# Mutations in a minibinder against an *Escherichia coli* glycosyl transferase

The target was a family 2 glycosyl transferase from *Escherichia coli*.

Target sequence: MIIITVVKNDPDGLLKTYNSVISEIGSGLKCSRWIIKLSSDADVSLKKIINLPDYCHVYTDYDKGIYSAFNQAISKIPSSHENEYVMFLNAGDEIINGQEINKLLDLQRDNIDIFIACAKIQGKEKIIYPISSLIGVGGLNFCHQSILYRVKILKEIPFPEKYKIAGDYAHYLKIQDRDKIICTLIISTFSLDGLSGRSVYKTRLENFKAGFEHNGIREIFNFVKMIIIRVLDKI

Starting minibinder: MSSKLYKASDSGPGREVYLKIVMAFLIEFLKDEGITSVSYEELEKMAEEIMKKKPKLPIYVTEEMSEYADKIVEEYKKKH

All structures and binding effects described here were predicted by computation, and none was measured.

## Y18L

The first candidate replaced Y18 in binder helix 1, which hydrogen-bonded to the backbone and side chain of target S132. When Y18L was introduced, predicted binding improved, and the candidate became the parent sequence.

L18 made no stable contact, but the binder shifted, bringing its L5 against target L104 and its E33 into a salt bridge with target R204. The tyrosine may have held the binder in a less favorable position.

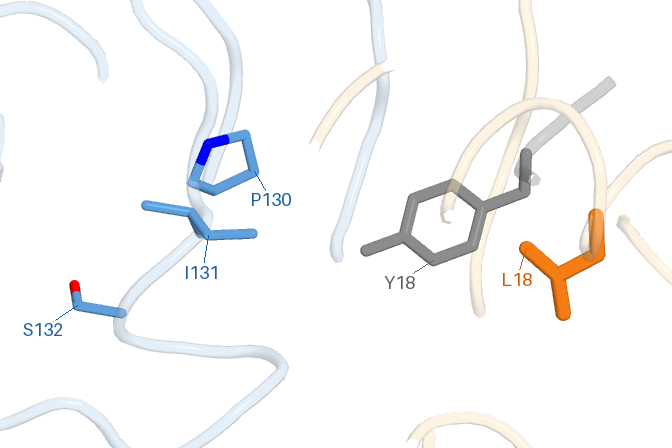
Y18L near target P130, I131 and S132, with the old side chain gray, the new one orange and target residues blue. Only one of the repeated predictions is pictured each time, with dashes for its possible hydrogen bonds; the description keeps to bonds found in a majority of the models.

## S2T + I21M

Binder S2, in the N-terminal loop, hydrogen-bonded to target K103, while I21 in helix 1 rested against target T184. With S2T + I21M, predicted affinity held, and the parent sequence was retained.

In a shifted pose, T2 had no lasting partner and M21 only grazed target L134 and I182. Gains elsewhere, including a hydrogen bond from binder D32 to target N141, may have compensated.

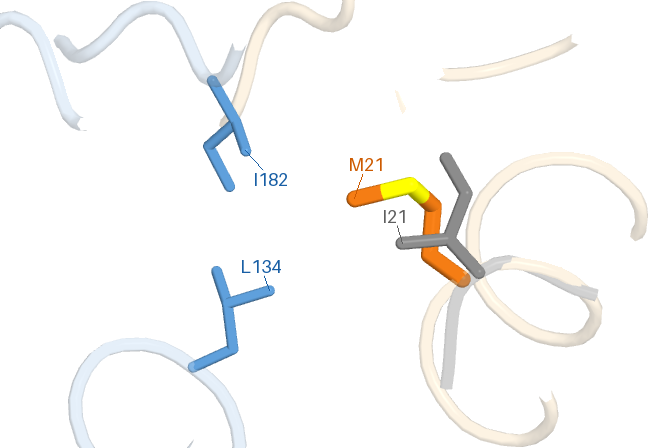
I21M near target L134 and I182, with the old binder superimposed on the new pose.

## S2A + P58K

This candidate removed the S2 hydroxyl and replaced P58 in binder strand 2, which contacted target I181 and paired with the backbone of target I182. Computationally, it bound comparably to the parent sequence and was not adopted.

K58 preserved both interactions and hydrogen-bonded to target Q108, while A2 met target E100. The binder also moved, separating its L57 from target K180 and I182, which possibly cancelled any benefit.

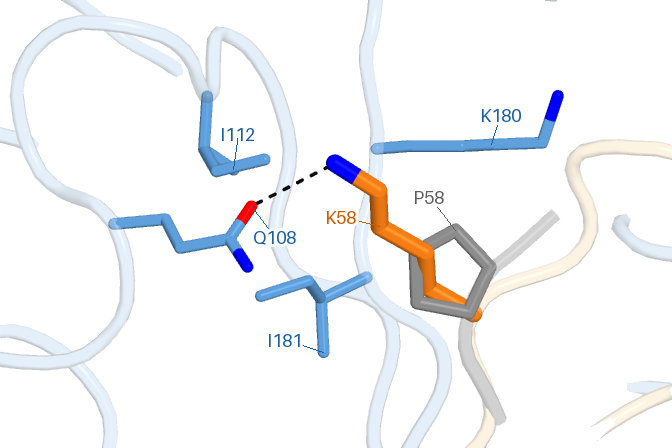
P58K among target Q108, I112, K180 and I181.

## A24L

A24, in binder helix 1, had no consistent contact with the target. When A24L entered the parent sequence, modelled binding improved, and the mutation was carried forward.

Leucine reached target Y129, and binder F25 and V61 gained contacts with target P130 and T184, respectively. Covering the aromatic ring with a larger nonpolar side chain probably outweighed the loss of backbone pairing at binder P58.

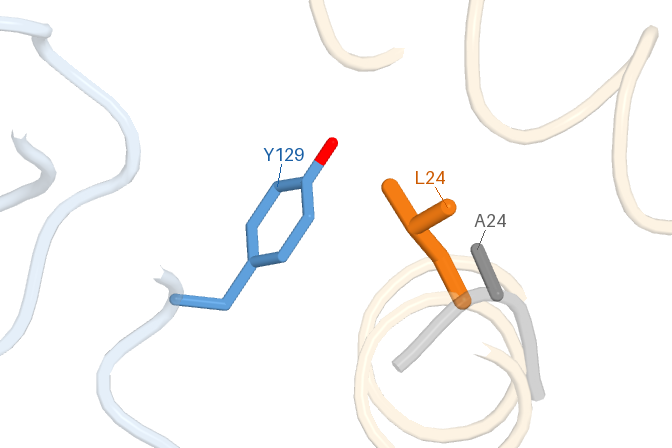
A24L beside target Y129.

## L24I

Binder L24, now lying against target Y129, was exchanged for its isomer. As a result of L24I, computed affinity decreased, so leucine stayed.

I24 still touched target Y129, and the contacts did not explain the decline. Isoleucine branches closer to the backbone and may have suited the helix less well.

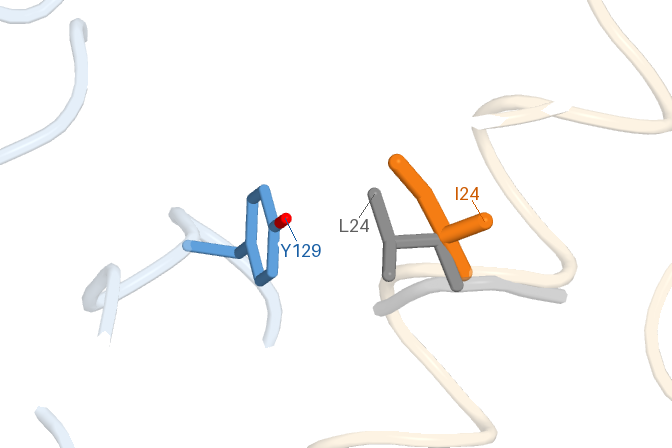
L24I beside target Y129.

## E33S + V38K + Y60M

In the binder, E33 of helix 1 formed salt bridges with target R204 and R230, and loop residue V38 had no stable partner. Y60 of strand 2 lay against target L107, I181 and C183 and paired with the backbone of target I182 and T184. The triple mutant was predicted to bind about as well as the parent sequence, which was kept.

M60 reproduced the tyrosine's contacts, suggesting that another large hydrophobic residue could serve. S33 traded the salt bridges for a backbone hydrogen bond to target R230, and K38 brushed target D233. The individual effects could not be separated.

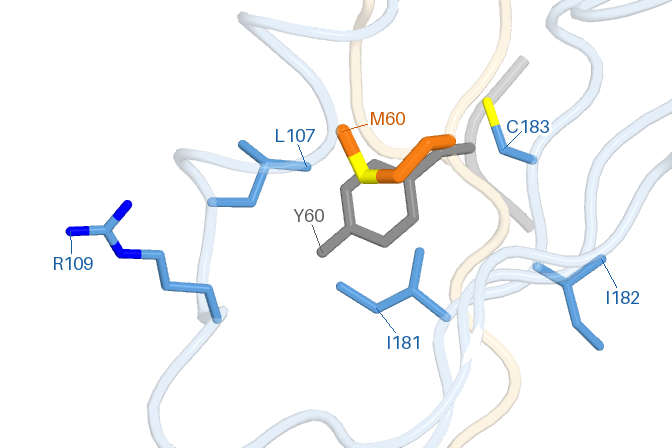
Y60M among target L107, R109, I181, I182 and C183.

## D32H

D32, in binder helix 1, formed a salt bridge with target K126. When histidine was introduced, predicted binding declined, and aspartate was retained.

H32 rested against target N141 instead, and the bridge from binder E33 to target R204 also disappeared. A largely neutral histidine was probably a poor substitute for a carboxylate facing lysine.

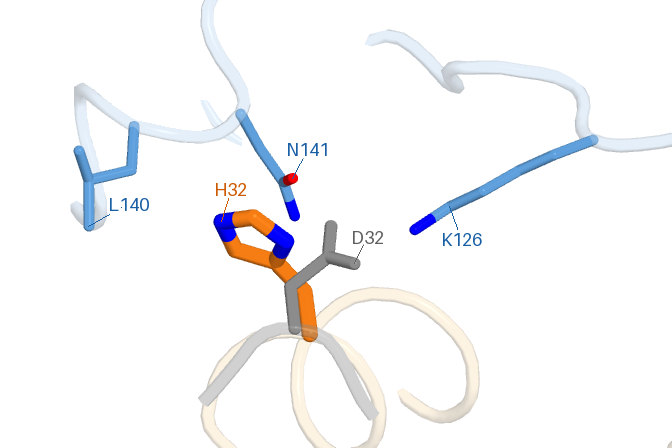
D32H near target K126, L140 and N141.

## I59V

I59, in binder strand 2, packed against target I182. As a result of I59V, expected affinity fell, and the mutation was discarded.

Valine still reached target I182, but the pose changed, parting binder F29 from target M226 and binder E33 from target R230. Shortening the side chain may have repositioned the strand at the expense of helix 1.

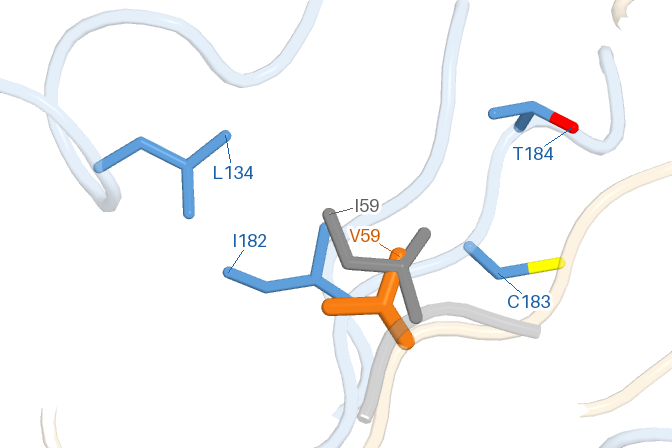
I59V near target L134, I182, C183 and T184.

## S2Q + L24Y + T62L

Binder S2 hydrogen-bonded to target K103, L24 covered target Y129, and T62, just beyond strand 2, hydrogen-bonded to target T184 through both backbone and side chain. Computationally, this candidate bound far less favorably than the parent sequence and was dropped.

No reliable complex emerged. Loss of the threonine hydroxyl or crowding by tyrosine at position 24 were plausible causes, but no mutation was isolated.

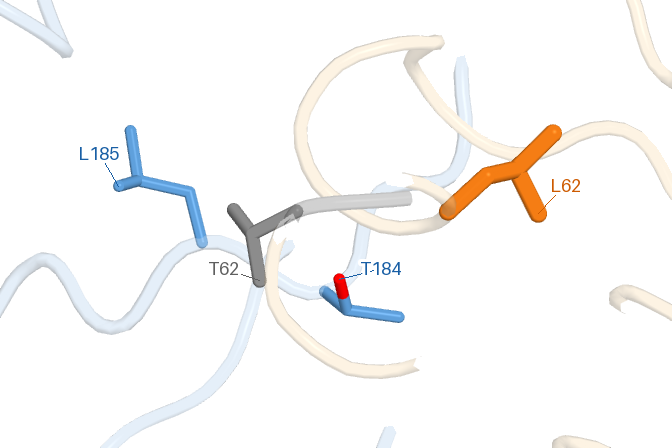
T62L near target T184 and L185, with the variant superimposed on the earlier pose.

## S2M

Binder S2 was next mutated alone, removing its hydrogen bond to target K103. With methionine introduced, modelled binding held steady, and the parent sequence stood.

M2 only skimmed target E100. Together with the neutral candidates containing S2T and S2A, this suggested that the serine's bond contributed little.

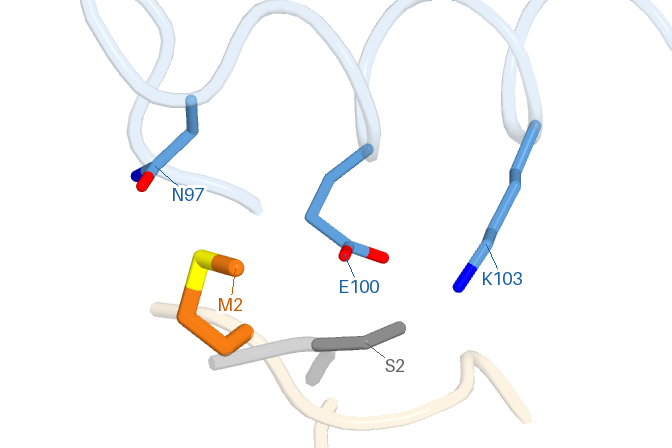
S2M near target N97, E100 and K103.

## I35T

I35, in the binder loop after helix 1, leaned on target D233. Following I35T, predicted affinity was essentially unchanged, and isoleucine remained.

Threonine made no persistent contact. The lost contact, between a hydrocarbon side chain and a charged residue, had presumably been worth little.

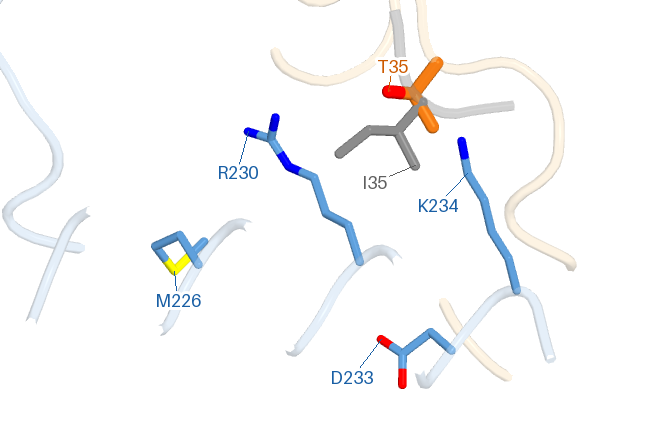
I35T near target M226, R230, D233 and K234.

## Y60E

Glutamate replaced binder Y60, which covered target L107, I181 and C183 from the paired strand. The candidate was computed to bind far less favorably than the parent sequence and was rejected.

Its position on the target could not be modelled with confidence. Since methionine had been accommodated here, the likely problem was burying a charge against a nonpolar patch.

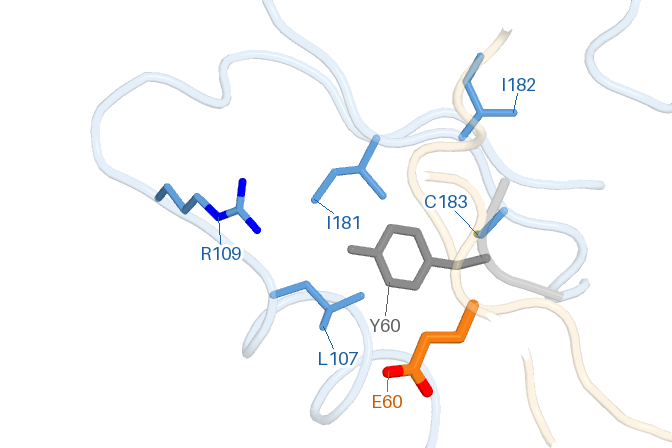
Y60E among target L107, R109, I181, I182 and C183, with the variant superimposed on the earlier pose.

## E28P + T36N + P58K

Binder E28, in helix 1, formed a salt bridge with target K126 and touched target Y129. Binder loop residue T36 had no stable contact, and P58 now scarcely reached target I182. When these mutations were introduced, predicted binding improved, and all three entered the parent sequence.

P28 stayed against target Y129 without the salt bridge, N36 hydrogen-bonded to target D233 through backbone and side chain, and K58 remained marginal. The new loop bonds may have helped, but no single mutation could be credited.

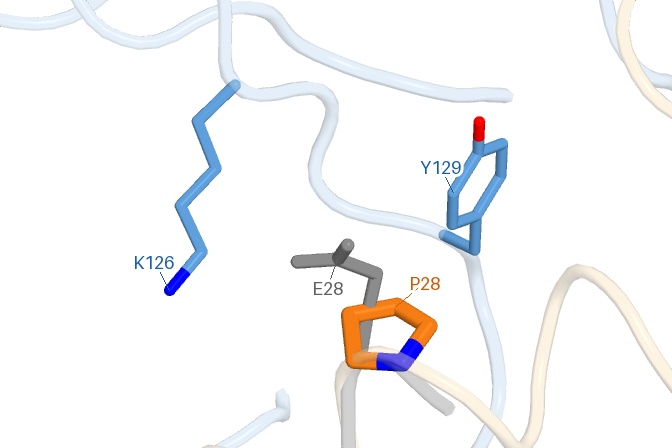
E28P beside target K126 and Y129.

## L57Q

L57, in the binder loop before strand 2, packed against target L134. As a result of L57Q, computed affinity decreased, leaving the parent sequence unchanged.

Q57 hydrogen-bonded to the backbone of target Q176 and touched target D177. The binder shifted, and its L5, I21 and V22 left target L104, T184 and L134, respectively. The new contacts apparently did not repay the lost packing.

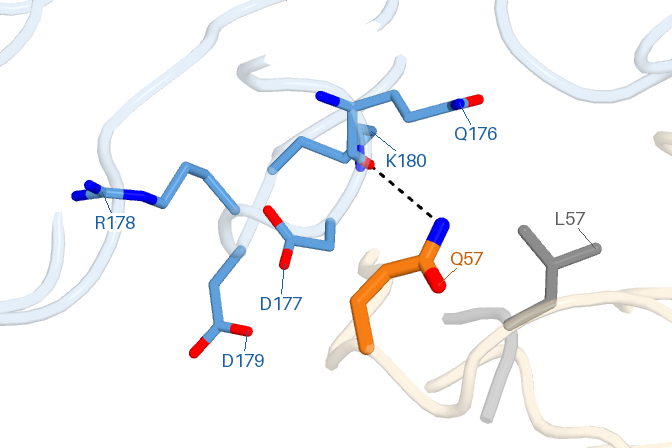
L57Q near target Q176 to K180, with the old binder superimposed on the new pose.

## N36T + L57Q

This candidate restored threonine at binder N36, which hydrogen-bonded to target D233, and again replaced binder L57, the neighbor of target L134. Computationally, it bound more favorably than the parent sequence and succeeded it.

T36 kept the backbone bond to target D233. This time the pose held, and Q57 hydrogen-bonded to the backbone of target K180 while packing against target K180 and I182. Only position 36 distinguished this candidate from the previous one, so threonine was preferred there alongside Q57, although the contacts did not reveal why.

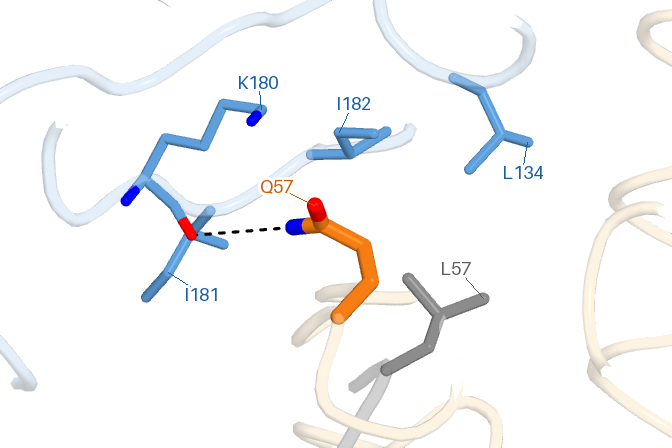
L57Q among target L134, K180, I181 and I182.

## S37N + E74K

Binder loop residue S37 hydrogen-bonded through its backbone to target D233, whereas E74 in helix 3 had no stable target contact. When both were mutated, predicted binding held steady, and neither change was kept.

N37 only grazed target R230 and K234, and K74 found no partner. A new backbone hydrogen bond from binder D32 to target R204 may have offset the lost one.

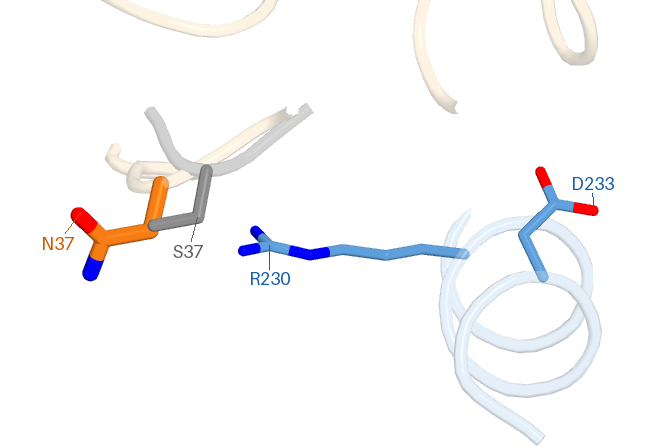
S37N near target R230 and D233.

## Y18L + A24L + E28P + L57Q + P58K

The best design carried these five mutations. It was predicted to bind far better than the starting minibinder, and its interface was modelled with confidence.

Final sequence: MSSKLYKASDSGPGREVLLKIVMLFLIPFLKDEGITSVSYEELEKMAEEIMKKKPKQKIYVTEEMSEYADKIVEEYKKKH

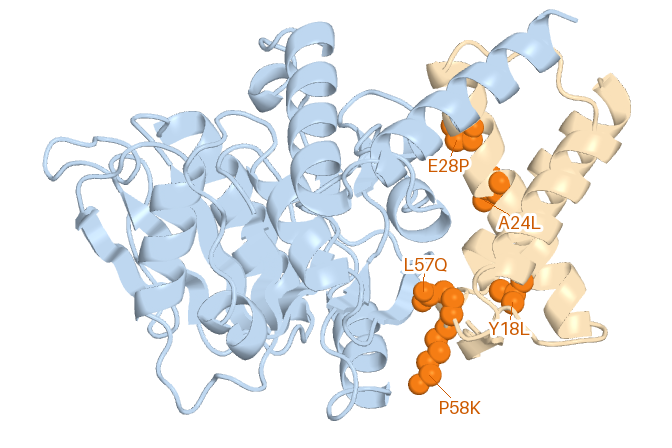
The final complex, with the target pale blue, the binder pale orange and side chains differing from the start as orange spheres.

The predictions favored a binder that paired strand 2 with the target backbone at I182 and T184. Along this segment they preferred isoleucine to valine at binder position 59 and a large, uncharged side chain at 60. Binder T62 probably helped through its hydrogen bonds to target T184.

In binder helix 1, they favored leucine over tyrosine at 18 and leucine at 24 against target Y129. Binder F25, L26 and F29 covered the hydrophobic surface around target I131 but were never varied. An acidic residue at binder position 32 suited target K126, and glutamine at 57 was favored only alongside T36. Binder positions 2 and 35 tolerated change. The predictions argued most strongly against a negative charge at 60 and the combination S2Q + L24Y + T62L, and also against isoleucine at 24 and histidine at 32.